User: The target is a heavy metal sensor signal transduction histidine kinase from Thermodesulfovibrio, possibly just one domain: MKKLIIKWQRLVQNNTTCPRCADTGLEIEKAYIKLKESLKHFNIEVLLEKHELTETEFNKNPLISNLILINDKPLEAWISAETGQSKCCSVCGDEECRTIQFRGNIYEAIPENLIIKASLIAASELIPIDKKSSILTIKNFK

The starting binder is a nanobody: QVQLVESGGGLVQVGGSLRLSCVVSGSYPDDSYMGWYRQAPGKRREMVADIVNGKWPLYAGSVKGRFTISRDNAKKTSYLQMNNVKPEDTGVYYCRLLYEDNYWGQGTQVTVSS

A model of the two together, with the target as the first chain:
Amino acid sequence: MKKLIIKWQRLVQNNTTCPRCADTGLEIEKAYIKLKESLKHFNIEVLLEKHELTETEFNKNPLISNLILINDKPLEAWISAETGQSKCCSVCGDEECRTIQFRGNIYEAIPENLIIKASLIAASELIPIDKKSSILTIKNFK
Amino acid sequence: QVQLVESGGGLVQVGGSLRLSCVVSGSYPDDSYMGWYRQAPGKRREMVADIVNGKWPLYAGSVKGRFTISRDNAKKTSYLQMNNVKPEDTGVYYCRLLYEDNYWGQGTQVTVSS
């Protein structure tokens, strides 16, 4: 069975995280449930891994917080999004935190639909294409 | 110990091109984060481009399509190709390596003039 591993990391301090990470946590849980149910039909196991960053790790690189990786590739790379920064909450001190820019919109919390979009693109790479198949590809008509 | 040395900064005209280099001495993993950050006067240091897990380039929205980050593991070098530069690209550019700890270069000045 092929595996689609969704890793999410965020700063956690005194058992709290910032509102944008808390909101992403809710969105990723919703995406995970839908992906797990849907992709089992393609012999794909969906796994959700959550990593809590310490203040020390965050201060070294604040942009590793609220980062989603799908099979080790960042969400932004899957959907050709940009990575930005915006003023963070009090949990993160004076640092700027990760944003995602996609098709003219800036997201501080990563919405369910972007997580699903990136995950489905990643899942498509797990479905084997047999070269011995008689099925013609679109490339054969150019 | 790991040390980073940036080079290639200088004066460039609006719409021009510049290539920054960062040579890393010492030993570090191929899957380290290697990136470029910049700081304009009176602003905080911001990410320009970063190679996540040694493999996946990510870009700030302000530079995507104009700047290209690359790395040559054999030469232990990161490059930032800056094309179609704008006045807002002016600042000190820092190379950064992250794997267990943060390692920064001393910076190289880029000044964009009309």
């Amino acid at each position: 069975m092929k595996k689609l591993i969704i890793k999410w990391q965020r700063l956690v301090q005194n058992n709290t995280t910032c509102p944008r990470c808390a909101d992403t946590g809710l969105e990723i849980e919703k995406a995970y449930i839908k992906l797990k149910e849907s992709l089992k039909h393609f012999n794909i196991e969906v796994l959700l891994e959550k990593h809590e960053l310490t203040e020390t790790e965050f201060n070294k690189n604040p942009l590793i917080s609220n980062l989603i990786l799908i099979n080790d590739k960042p969400l932004e790379a899957w959907i050709s999004a940009e990575t930005g920064q915006s003023k963070c909450c009090s949990v993160c001190g004076d640092e700027e935190c990760r944003t995602i820019q996609f098709r003219g919109n800036i997201y501080e919390a990563i919405p369910e639909n972007l997580i699903i979009k990136a995950s489905l693109i990643a899942a498509s790479e797990l479905i084997p294409i047999d070269k011995k198949s008689s099925i013609l590809t679109i490339k054969n008509f150019k | 110990q790991v040390q980073l040395v940036e080079s290639g900064g200088g004066l460039v005209q609006v719409g021009g091109s510049l290539r920054l280099s960062c040579v890393v001495s010492g030993s570090y993993p191929d899957d380290s984060y290697m990136g470029w950050y910049r700081q304009a006067p009176g602003k905080r240091r911001e990410m320009v481009a970063d190679i996540v897990n040694g493999k996946w380039p990510l870009y700030a929205g302000s530079v995507k399509g104009r700047f290209t980050i690359s790395r040559d593991n054999a030469k232990k070098t990161s490059y930032l190709q800056m094309n179609n530069v704008k006045p807002e690209d002016t600042g000190v550019y820092y190379c950064r390596l992250l794997y267990e700890d943060n390692y920064w270069g001393q910076g190289t000045q880029v000044t964009v003039s009309s």

Where do they meet?

Advisor: Structures and binding effects here are all computed, not measured. Numbering runs sequentially along each chain, without an antibody scheme.

The binder's CDR1 and CDR3 loops meet target Lys60, Asn61 and Ile64. CDR2 covers the target's stretch from Asp72 to Ala77 and pairs with its strand at Thr83. Framework residues reach target Leu63, Glu82 and Glu96.

User: Is Tyr33Met with Asn53Val an improvement or a regression for the binder?

Advisor: A predicted regression. Met33 in CDR1 rests on target Ile64 as tyrosine does, but Val53 in CDR2 cannot make asparagine's hydrogen bond to the target's Asp72 backbone. Binder Leu58 also loses target Ala77. Either mutation could be responsible.

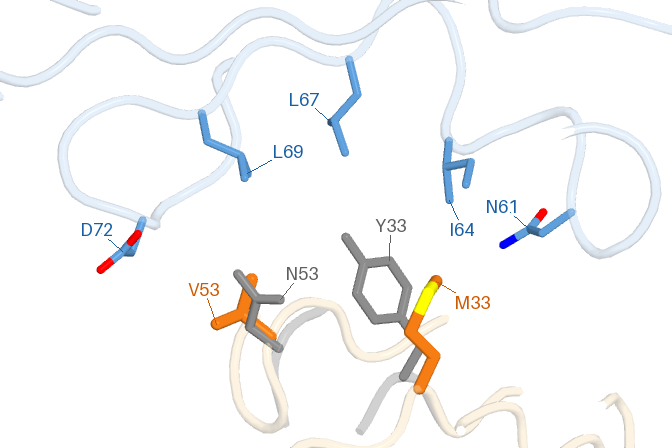
Tyr33Met and Asn53Val near target Ile64, Leu69 and Asp72, with old side chains gray, new ones orange and target residues blue. These views use one predicted model apiece and draw its polar contacts as dashes; the description keeps to bonds found in a majority of the models.

User: I'm worried Tyr33Trp with Asp101Glu might wreck binding. Should I be?

Advisor: No, the pair is predicted to enhance it, and becomes the running best. Trp33 keeps target Ile64 and also reaches Leu67, while Glu101 in CDR3 gives up aspartate's salt bridge to target Lys60. Broader hydrophobic contact by the larger ring plausibly explains the gain, though neither mutation is isolated.

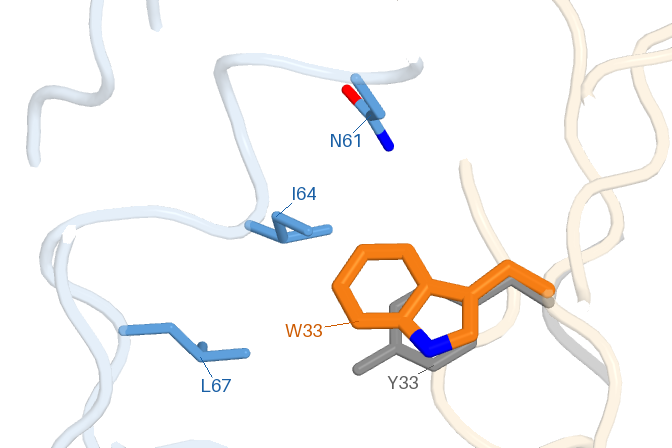
Tyr33Trp beside target Asn61, Ile64 and Leu67.

User: Does binding survive Trp56Gln with Leu58Trp intact?

Advisor: No, predicted binding weakens sharply. In the running best, these CDR2 residues flank target Pro74. Trp56 also meets target Lys73 and hydrogen-bonds to the Asp72 backbone, while Leu58 touches target Glu76 and Ala77. The variant cannot be placed reliably, so lost packing or crowding is only a guess.

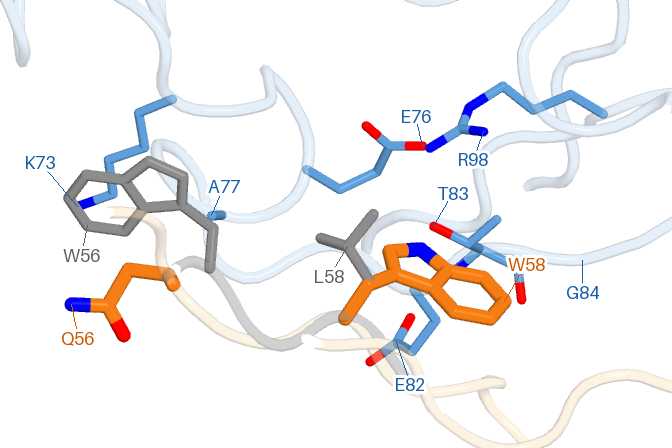
Trp56Gln and Leu58Trp laid onto the earlier pose, near target Lys73, Glu76, Ala77 and Thr83.

User: How does Trp56Arg alone fare against the running best?

Advisor: It fares far worse in the prediction, with no dependable binding arrangement. Losing this tryptophan to arginine is enough to do harm, perhaps because a flexible, positive side chain replaces an aromatic face beside target Lys73 and Pro74.

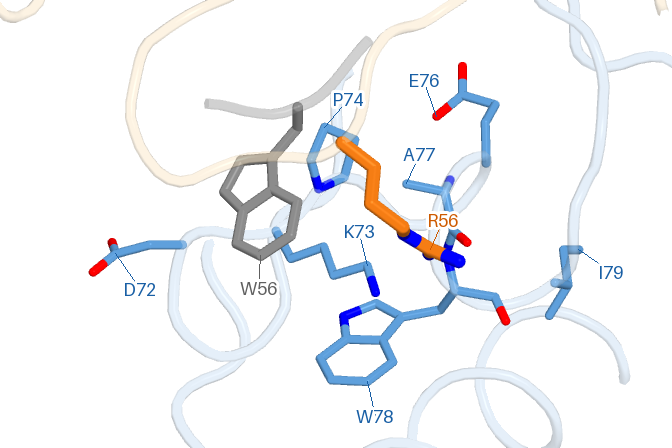
Trp56Arg laid onto the earlier pose, near target Asp72, Lys73 and Pro74.

User: Is the binder improved by Trp33Tyr with Leu58Ile?

Advisor: It appears not; predicted binding worsens. Tyr33 no longer reaches target Leu67, and Ile58 keeps target Pro74 but trades Glu76 and Ala77 for Thr83. Binder Lys64 also loses its salt bridge to target Glu82 and its hydrogen bond to Ser80. Both the smaller ring and the altered branching may contribute.

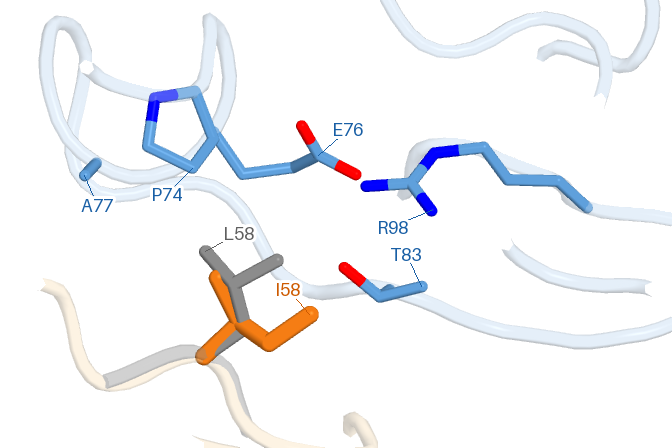
Leu58Ile among target Pro74, Glu76, Ala77 and Thr83.

User: Is Leu98Phe an improvement or a regression?

Advisor: A predicted improvement, and it is carried forward. In CDR3, Leu98 touches only target Asn61, whereas Phe98 spreads across Lys60, Asn61 and Ile64. The broad ring probably covers this helical patch more fully, sharing target Ile64 with binder Trp33.

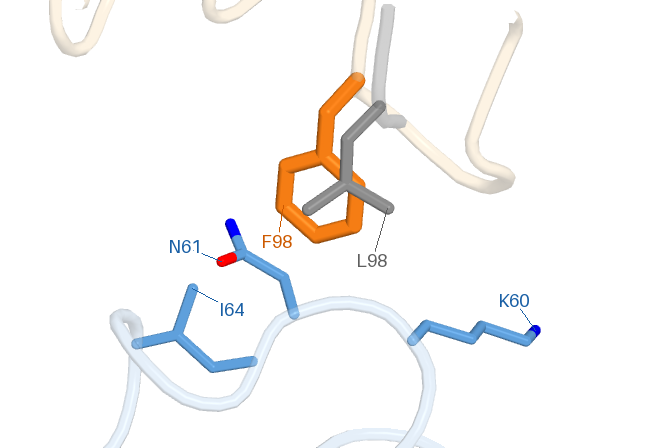
Leu98Phe beside target Lys60, Asn61 and Ile64.

User: Should I worry about Val52Thr with Tyr59Phe?

Advisor: Yes, binding is predicted to worsen greatly. In CDR2, Val52 sits against target Pro74, which Thr52 only grazes. Phe59 preserves the backbone hydrogen bond to target Thr83. That suggests a polar hydroxyl is unwelcome at position 52, although the pair leaves the cause open.

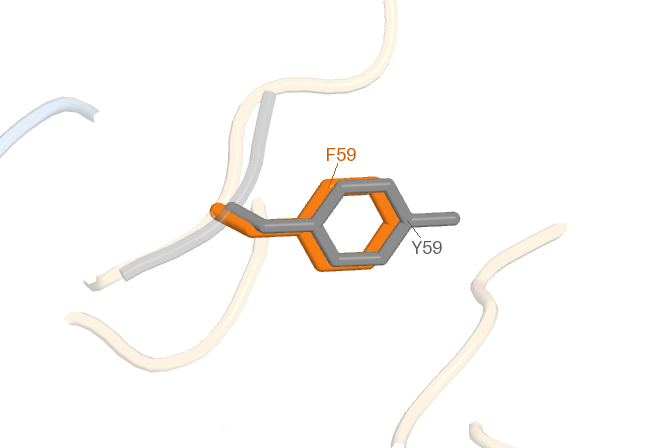
Tyr59Phe, with no target residue close enough to draw.

User: Does binding survive Asn53Lys with Leu58Phe?

Advisor: No, it is predicted to weaken greatly. Asn53 only brushes the target in the running best, while Lys53 gains a salt bridge to target Asp72, and Phe58 keeps leucine's partners. However, binder Val52 loses target Pro74, and binder Arg44 stops packing against target Glu96. Binder Trp56 gains packing but loses its hydrogen bond to target Asp72. These shifts may outweigh the new charge pair.

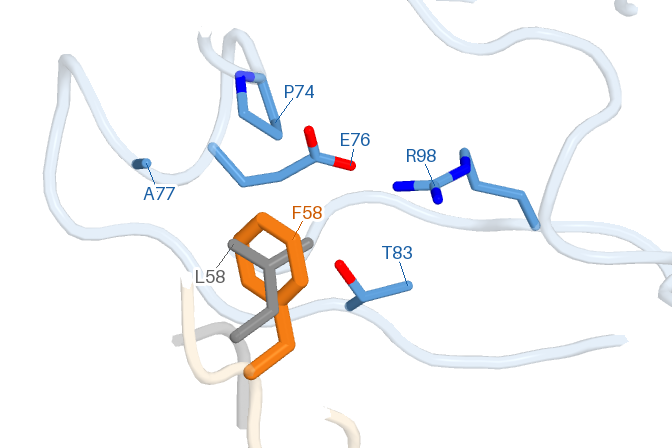
Leu58Phe beside target Pro74, Glu76 and Ala77.

User: How does the design with Val52Lys and Tyr59Lys fare?

Advisor: Far worse, by prediction. No trustworthy complex emerges, so the new contacts are unknown. A long, charged lysine plausibly fits poorly where valine meets target Pro74, but its effect cannot be separated from that of binder Lys59.

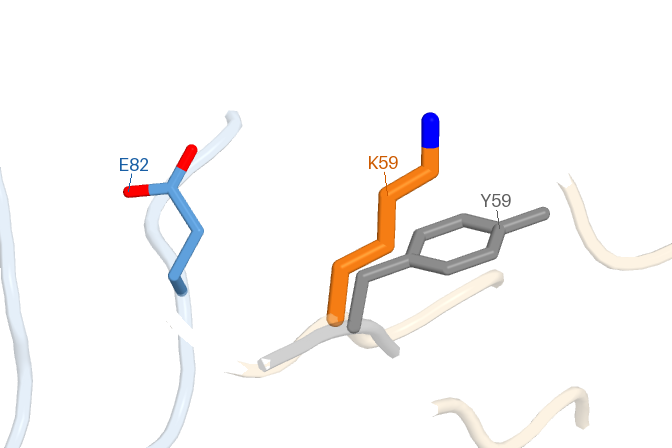
Tyr59Lys near target Glu82.

User: Is the binder improved by Asn53Ser with Leu58Lys?

Advisor: It appears not; computed binding is much worse, and the binder's placement is uncertain. Asn53 has little contact to lose, so I suspect the charge introduced where Leu58 lies against target Pro74, Glu76 and Ala77.

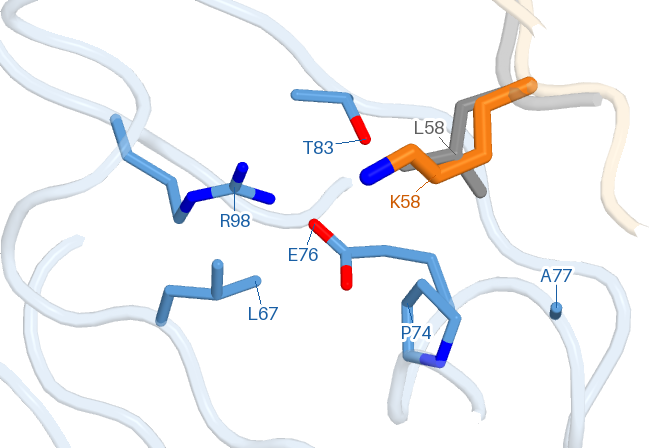
Leu58Lys laid onto the earlier pose, near target Pro74, Glu76 and Ala77.

User: Is Tyr59Arg an improvement or a regression?

Advisor: Neither; it is predicted to perform on par, and the running best stays. The hydrogen bond to target Thr83 persists, and because it joins backbones, the side chain may have some freedom. Binder Leu58, Lys64 and Phe98 lose target Ala77, Ser80 and Ile64, respectively, without evident cost.

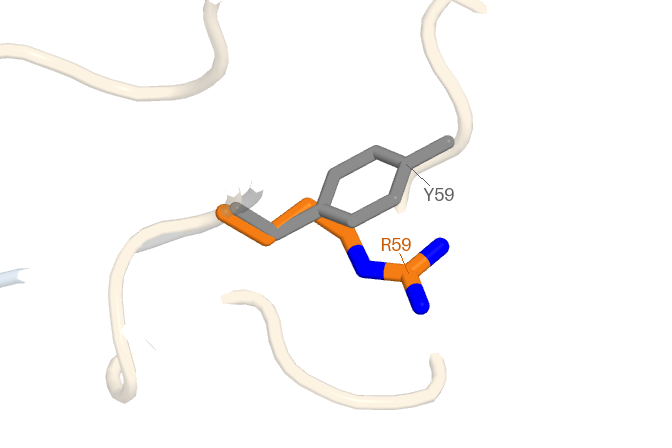
Tyr59Arg, with no target residue near enough to show.

User: Should I worry that Trp56Pro with Asn102Gly might wreck binding?

Advisor: Yes, binding is predicted to worsen severely, and the binder sits differently. Trp56's contacts with target Asp72, Lys73 and Pro74 vanish, as does the hydrogen bond from CDR3's Asn102 to the target's Lys60 backbone. Pro56 and Gly102 merely skim target Asn15 and Ile33. Proline's rigidity and glycine's flexibility may also reshape the loops.

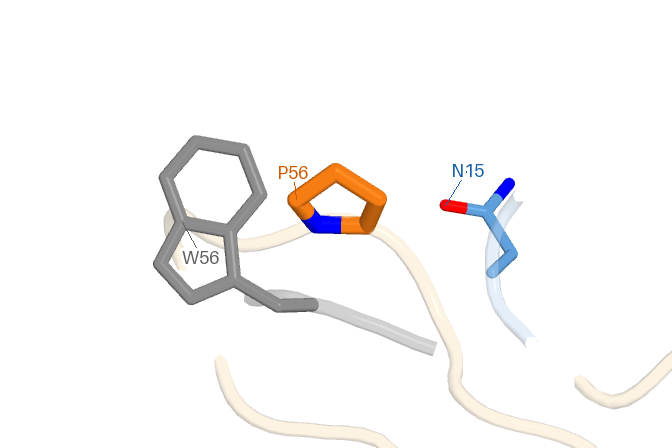
Trp56Pro near target Asn15, with the old binder laid onto the new pose.

User: Does binding survive Tyr59Asn with Arg96Met intact?

Advisor: Yes, and it is predicted to improve, so both join the running best. Asn59 keeps the backbone bond to target Thr83, and Met96 in CDR3, like arginine, hardly meets target Asn61. Binder Lys64 loses its hydrogen bond to target Ser80. These contacts do not explain the gain.

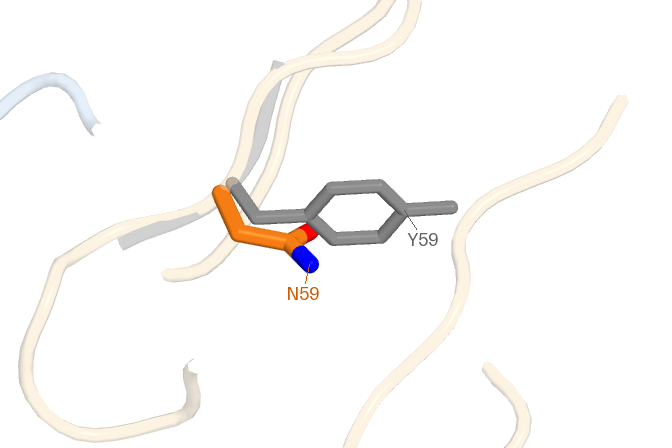
Tyr59Asn, with no target residue within drawing range.

User: How does Leu58Val with Phe98Ile compare with the running best?

Advisor: It is predicted to fare far worse. Val58 loses target Ala77, and Ile98 keeps only target Asn61. Binder Trp33 loses a contact it now has with target Leu63, and binder Glu100 loses its bond to target Lys60. New hydrogen bonds to target Asp72 and Thr83 apparently cannot make up for the smaller side chains.

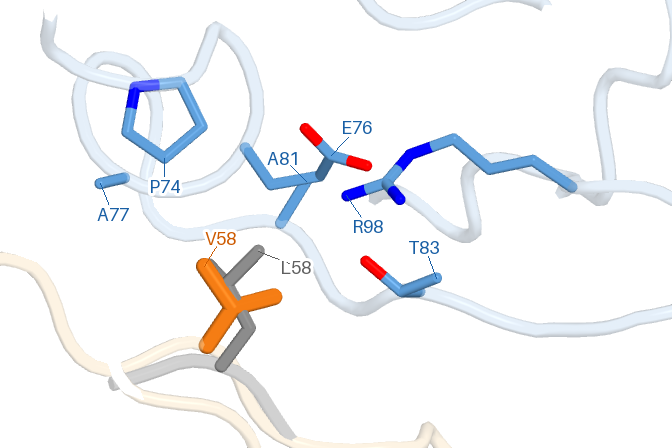
Leu58Val near target Pro74, Glu76 and Ala77.

User: Is the binder improved by Trp33Asp?

Advisor: It appears not; predicted binding falls steeply. Trp33 covers target Leu63, Ile64 and Leu67, whereas Asp33 makes no consistent contact. A short, charged side chain probably leaves that hydrophobic patch uncovered. Binder Phe98 also loses target Lys60, and added hydrogen bonds to target Gln85 and Asp72 bring no rescue.

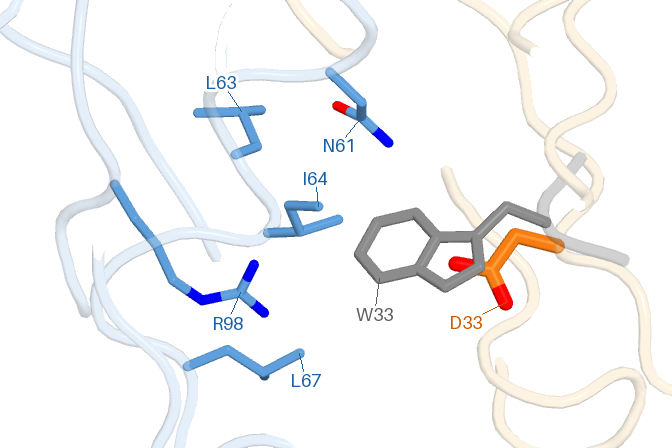
Trp33Asp near target Leu63, Ile64 and Leu67.

User: Is Trp56Tyr an improvement or a regression?

Advisor: Neither; predicted binding is on par, and tryptophan stays. Tyr56 lacks the hydrogen bond to the target's Asp72 backbone but lies against Asp72, Lys73 and Pro74. Given the arginine result, an aromatic ring seems to matter more here than that bond.

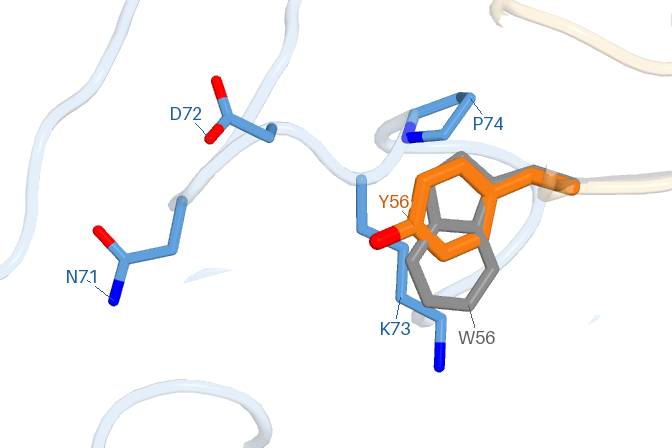
Trp56Tyr beside target Asp72, Lys73 and Pro74.

User: Which design is best overall?

Advisor: The one carrying Tyr33Trp, Tyr59Asn, Arg96Met, Leu98Phe and Asp101Glu, predicted to bind far better than the start, with a confidently modelled interface: QVQLVESGGGLVQVGGSLRLSCVVSGSYPDDSWMGWYRQAPGKRREMVADIVNGKWPLNAGSVKGRFTISRDNAKKTSYLQMNNVKPEDTGVYYCMLFYEENYWGQGTQVTVSS

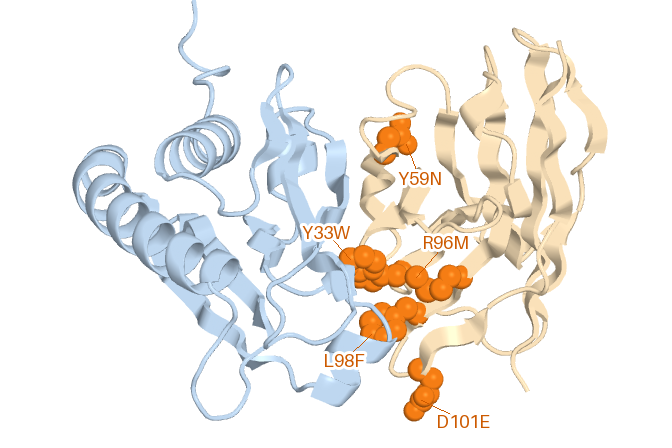
The final complex, with the target pale blue, the binder pale orange and the mutated side chains as orange spheres.

User: What does this target want from a binder?

Advisor: The predictions favor large aromatics on the target's Lys60 to Leu67 patch: binder Trp33 over Leu63, Ile64 and Leu67, and binder Phe98 over Lys60, Asn61 and Ile64. Around target Pro74, they favor tryptophan or tyrosine at binder position 56, with Val52 and Leu58 retained, although those two are only ever changed alongside other residues.

Binder position 59 bonds to target Thr83 through its backbone and accepts some variety, with asparagine favored in combination with Met96. In the final model, binder Arg44, Lys64 and Glu101 form salt bridges with target Glu96, Glu82 and Lys60, respectively.

The predictions argue against shrinking the binder's aromatics at 33 and 98, placing charges at its hydrophobic contacts, or giving up close packing to gain a hydrogen bond or salt bridge.